# A minibinder for the strand edge of an acyl-CoA thioesterase

The binder covers an exposed β-strand and the neighboring helix of an acyl-CoA thioesterase from Actinomycetota. The strand offers backbone hydrogen bonds and several charged side chains, while the helix presents two phenylalanines.

Target sequence: MRVAWVDTDAGGRIHFTAAFRWAEAAETALRRRLGLLEGWADYPRRRVEAEYRAVLRFEDELTVRIRPERVGRTSITWAWEVLRGEELCVDGRHTVVHVDQEGRPAPLPDRVREGLG

Starting binder, 68 residues: STYRIIEEFDFSGDEVQLNLPMYNDNGEASVDERIAFVEDSVAHETDPVYRGAYERKLAELRAERAAQ

The binder's first strand pairs with the target from Arg46 to Tyr52. Its first helix lies against the target's Phe16, Thr17 and Phe20, and its second helix reaches the target's Arg45. All structures and outcomes here come from computational prediction, and none is measured. Each trial makes one replacement in the working design, meaning the best design up to that point.

## The paired strand and the loop before it

Carrying Y3L, the binder is predicted to bind far worse than the starting design. Tyr3, in the binder's first strand, rests against the target's Phe16 and shares a backbone hydrogen bond with target Tyr52. The leucine variant has no reliable pose, so its contacts cannot be compared. Leucine can make the same backbone bond, which suggests that the aromatic side chain is what is missed.

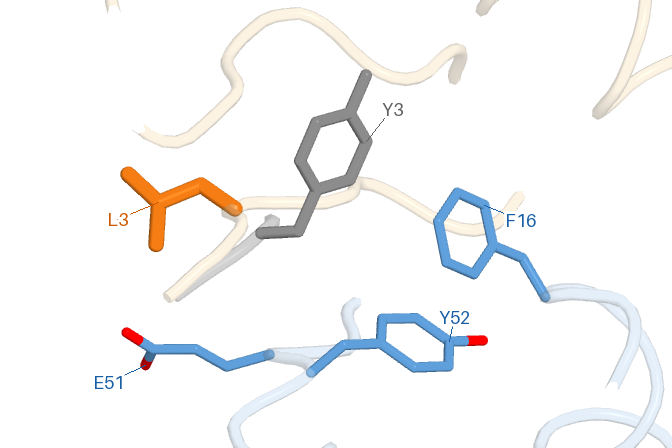
Y3L laid onto the earlier pose near target Phe16, Glu51 and Tyr52, with the old side chain gray, the new one orange and target residues blue. Each close-up shows one of several predicted models, with close polar atoms joined by dashes; some don't hold up in repeat predictions, and the text doesn't count them.

It seems that F9V is highly unfavorable to predicted binding. At the other end of the strand, the binder's Phe9 lies against target Arg45 and Arg46 and pairs with the backbone of Arg46. The variant again cannot be placed with confidence. Valine suits strands well, but it may be too short to cover these long arginine side chains.

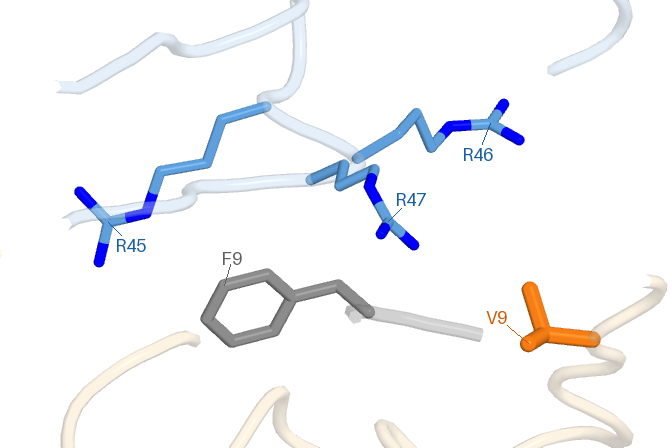
F9V laid onto the earlier pose near target Arg45, Arg46 and Arg47.

The binder with E7M is a far stronger predicted hit than the starting design. Glu7, in the middle of the binder's strand, touches target Phe20 and pairs with the backbone of target Val48. Methionine keeps both contacts and also packs against Val48. The likely benefit is that a flexible, nonpolar side chain replaces a charge in a hydrophobic spot. Other contacts shift too: for example, binder Tyr3 gains packing with target Tyr52, while binder Ile5 leaves Phe20. This variant becomes the working design.

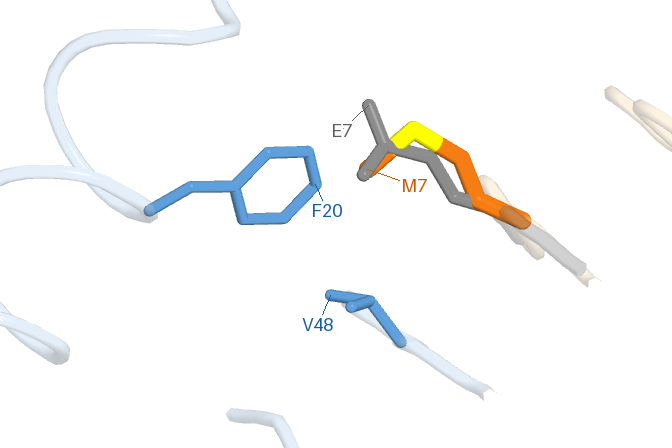
E7M beside target Phe20 and Val48.

The T2G variant is predicted to bind about as strongly as the working design. Thr2, in the binder's opening loop, leans on target Arg53, whereas glycine only grazes target Tyr52. The threonine contact appears to contribute little, and the replacement is not carried forward.

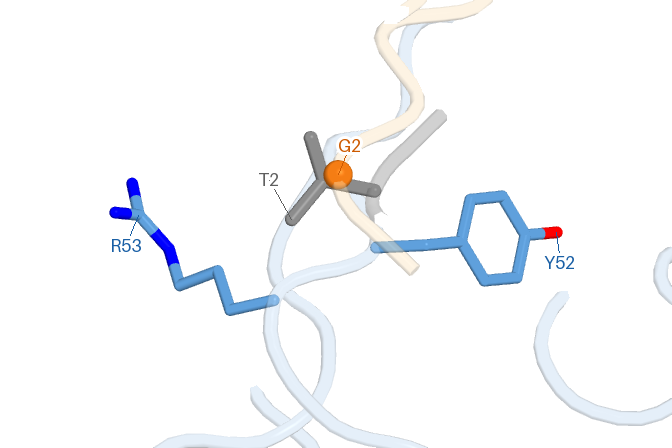
T2G beside target Tyr52 and Arg53.

## The target helix and the adjoining strand

Consider F37P, which greatly worsens modelled binding. Phe37 projects from the binder's first helix onto target Phe16, Thr17 and Phe20. Proline makes no lasting contact with the target, and binder Asp40 stops packing against Thr17. Proline also lacks the backbone NH that a helix needs, so both lost packing and a disturbed helix may contribute.

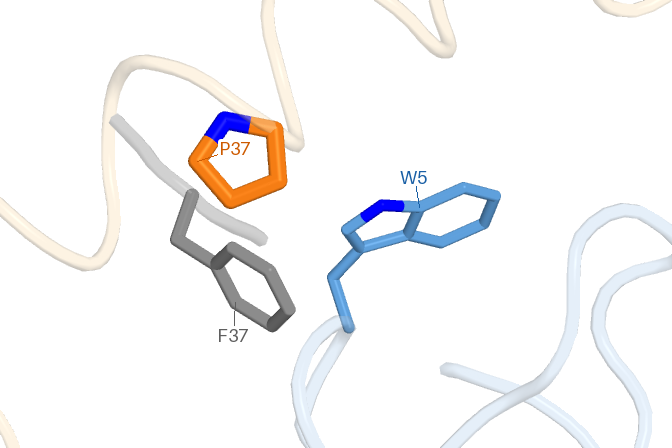
F37P with target Trp5, the old binder laid onto the new pose.

For predicted binding, D40H is harmful. One helical turn further along, binder Asp40 sits against target His15 and Thr17 and hydrogen bonds to Thr17. Histidine retains that bond and the His15 contact but loses the packing on Thr17. A compact, negatively charged group may simply fit better at the start of the target helix.

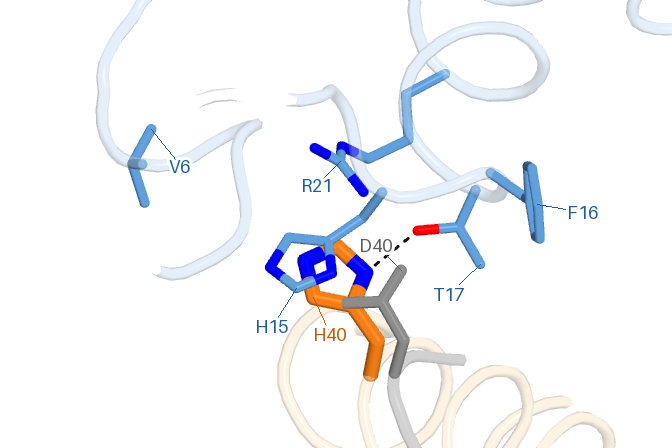
D40H among target Val6, His15, Phe16, Thr17 and Arg21.

Carrying M7R, the binder is expected to bind far worse than the working design. Arginine reproduces methionine's packing with target Phe20 and Val48, along with the backbone bond, so those contacts do not explain the drop. The cost of burying a charge plausibly does, since glutamate and arginine both fare much worse than methionine despite their opposite signs.

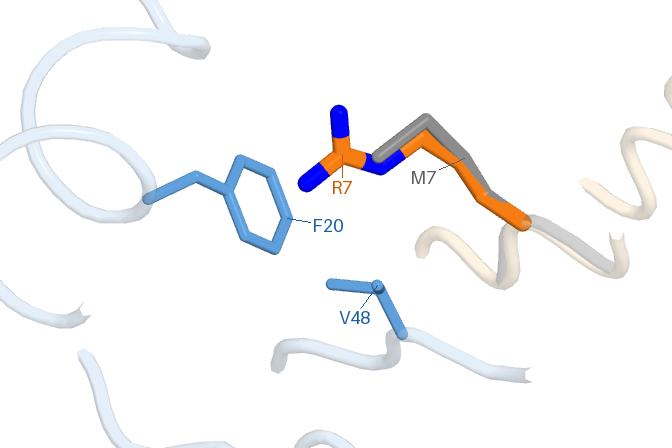
M7R beside target Phe20 and Val48.

It seems that I6L, placed in the working design, is unfavorable to computed binding. Ile6, on the binder's paired strand, touches target Glu49. Leucine keeps that contact and adds target Arg47, so reaching more of the target is no guarantee of improvement. One possible reason is that isoleucine, branched at its β-carbon, holds a strand conformation better.

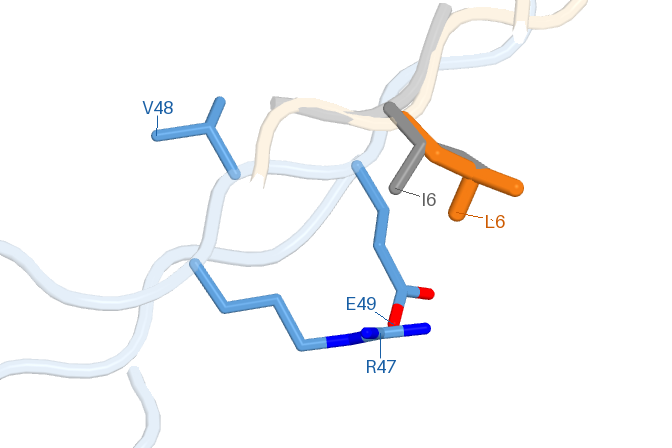
I6L beside target Arg47, Val48 and Glu49.

## Around the target's Arg45

The binder with Y50Q is a far weaker predicted hit than the working design. From the binder's second helix, Tyr50 lies against target Arg45 and hydrogen bonds to its backbone. No dependable pose emerges with glutamine. Although it can form hydrogen bonds, it probably lacks the reach and flat surface to do both jobs.

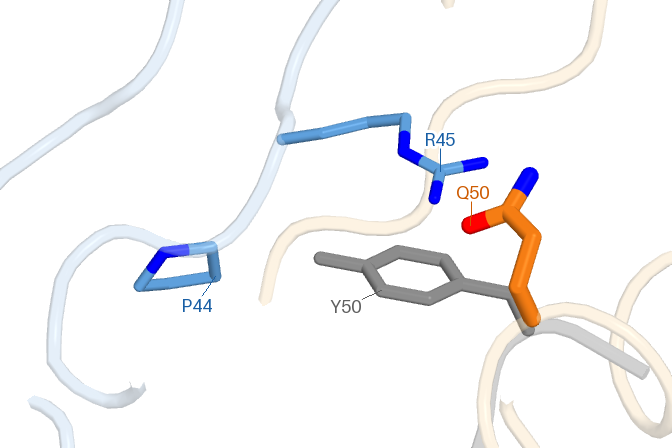
Y50Q laid onto the earlier pose near target Pro44 and Arg45.

The E45K variant is predicted to bind much less strongly. The binder's Glu45, in the loop between its helices, forms a salt bridge with the target's Arg45. Lysine puts a positive charge beside that arginine, probably turning attraction into repulsion. Nearby, target Pro44 loses its contact with binder Phe11 and gains one with binder Tyr50.

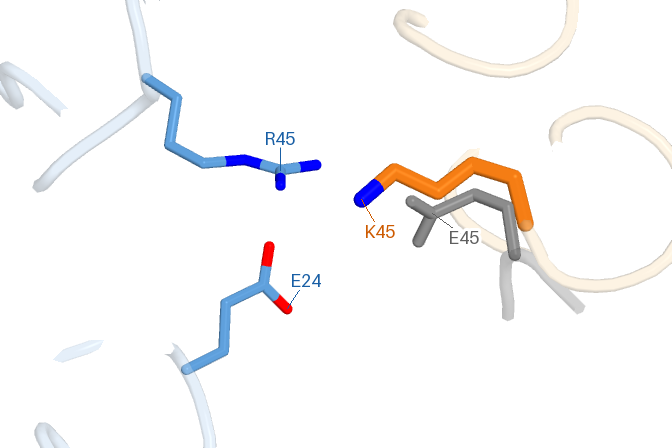
E45K near target Glu24 and Arg45.

## The middle of the strand and the aromatic patch

Consider I6Y, which worsens predicted binding. Like isoleucine, tyrosine rests against target Glu49. Elsewhere, binder Thr2 and His44 pick up contacts, while binder Phe37 loses target Thr17. These shifts give no clear explanation, but leucine and tyrosine both lack β-branching, which fits a preference for isoleucine's shape.

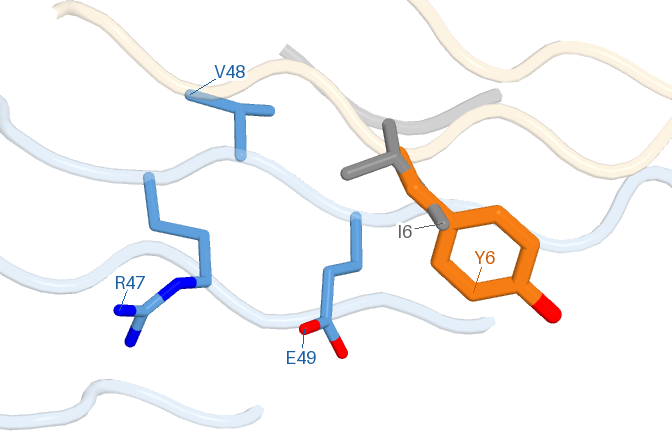
I6Y beside target Arg47, Val48 and Glu49.

For modelled binding, F37W is harmful. Tryptophan still meets target Phe16 and Thr17 but exchanges Phe20 for Tyr52, and binder Ile5 loses its contact with Phe16. The larger ring appears to rearrange a cluster that phenylalanine fits well, though at less cost than proline. The working design still carries only E7M.

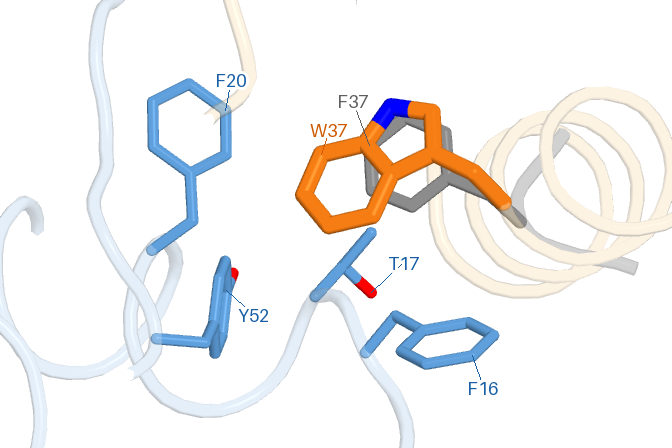
F37W among target Phe16, Thr17, Phe20 and Tyr52.

## The margins of the interface

Carrying T2Y, the binder is predicted to bind better than the working design. Tyrosine gives up threonine's packing against target Arg53 and forms a hydrogen bond to target Glu51, while binder His44 gains contact with target His15. Since glycine here makes little difference, the benefit probably comes from what tyrosine adds. T2Y joins the working design.

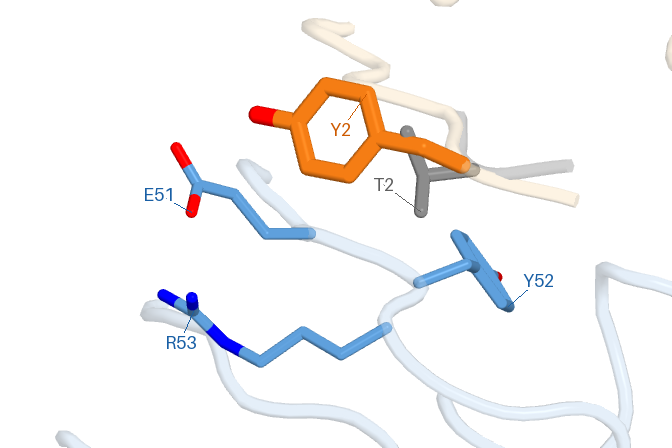
T2Y beside target Glu51, Tyr52 and Arg53.

It seems that P21S is favorable to predicted binding. Position 21 lies in the binder's second strand, and neither residue makes a consistent target contact, so the contacts offer no explanation. Serine restores a backbone NH and might let the strand settle better next to binder Met22, which touches target Phe16. P21S is also carried forward.

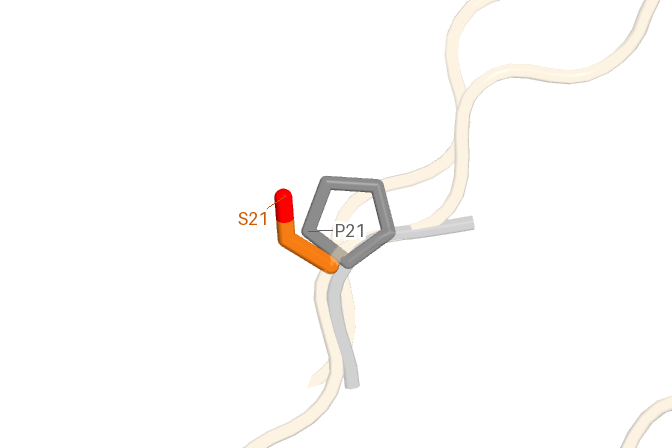
P21S, with no target residue close enough to be drawn.

## Along the target's Arg46 to Val48

The binder with F9W is predicted to be a hit comparable to the working design. Tryptophan preserves the backbone bond and the packing against target Arg45 and Arg46, and extends to Arg47 and Val48. Binder Ile5 regains target Phe16, while binder Asp40 loses a hydrogen bond to that residue's backbone. Set beside the valine trial, this suggests that an aromatic ring matters but extra size brings no net gain. Phe9 stays.

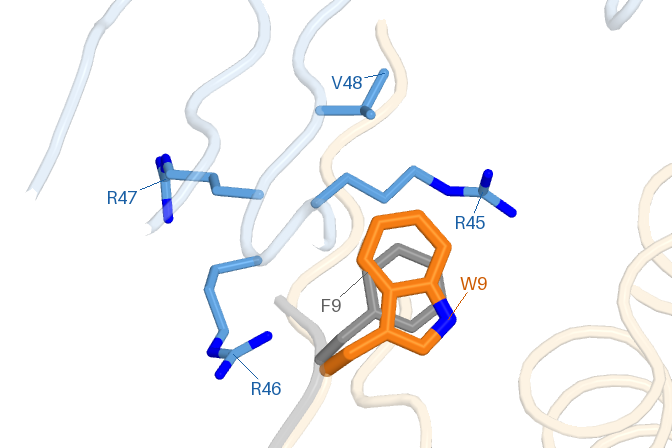
F9W beside target Arg45, Arg46, Arg47 and Val48.

The M7Q variant is expected to bind less strongly. Glutamine keeps the backbone bond and packing with target Val48 but loses target Phe20. Several contacts around the target helix also change, with binder Asp40 losing hydrogen bonds to His15 and the Phe16 backbone. The penalty is smaller than arginine's, consistent with a hydrophobic site that tolerates a neutral polar group better than a charge. Met7 stays.

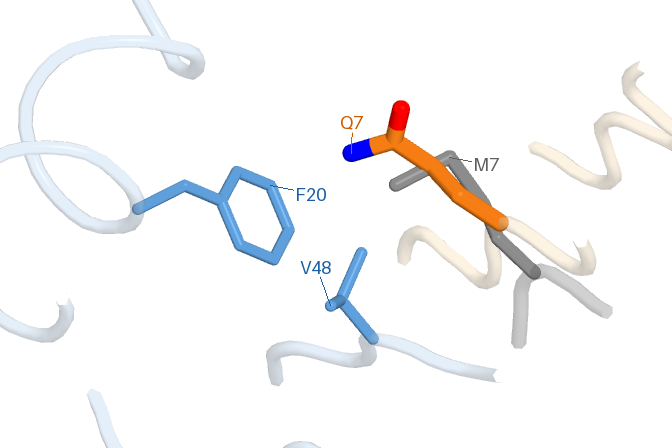
M7Q beside target Phe20 and Val48.

## The interface as a whole

The best design overall is T2Y+E7M+P21S. It is predicted to bind far better than the starting design, and its interface is modelled with confidence.

Final sequence: SYYRIIMEFDFSGDEVQLNLSMYNDNGEASVDERIAFVEDSVAHETDPVYRGAYERKLAELRAERAAQ

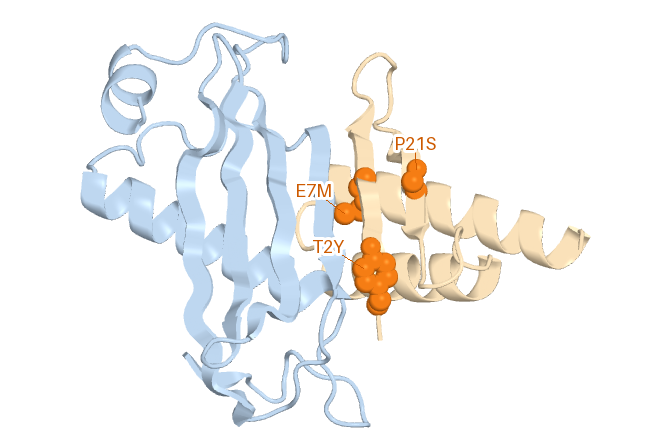
The final complex, with the target pale blue, the binder pale orange and the side chains of T2Y+E7M+P21S as orange spheres.

The predictions favor a binder strand paired with the backbone of target Arg46, Val48, Ala50 and Tyr52. That strand does best with aromatic side chains at positions 3 and 9, isoleucine at 6, and nonpolar methionine at 7 against target Phe20 and Val48. Facing the target helix, the favored residues are phenylalanine at binder position 37 and a small, hydrogen-bonding aspartate at 40. The target's Arg45 is best met by an acid at binder position 45 and tyrosine at 50. Tyrosine at 2 and serine at 21 add further predicted gains.

By the same predictions, a binder should avoid charged or polar side chains at 7, a positive charge at 45, and loss of the rings at 3, 9, 37 or 50. Extra bulk is disfavored at 6, 37 and 40, and brings no benefit at 9.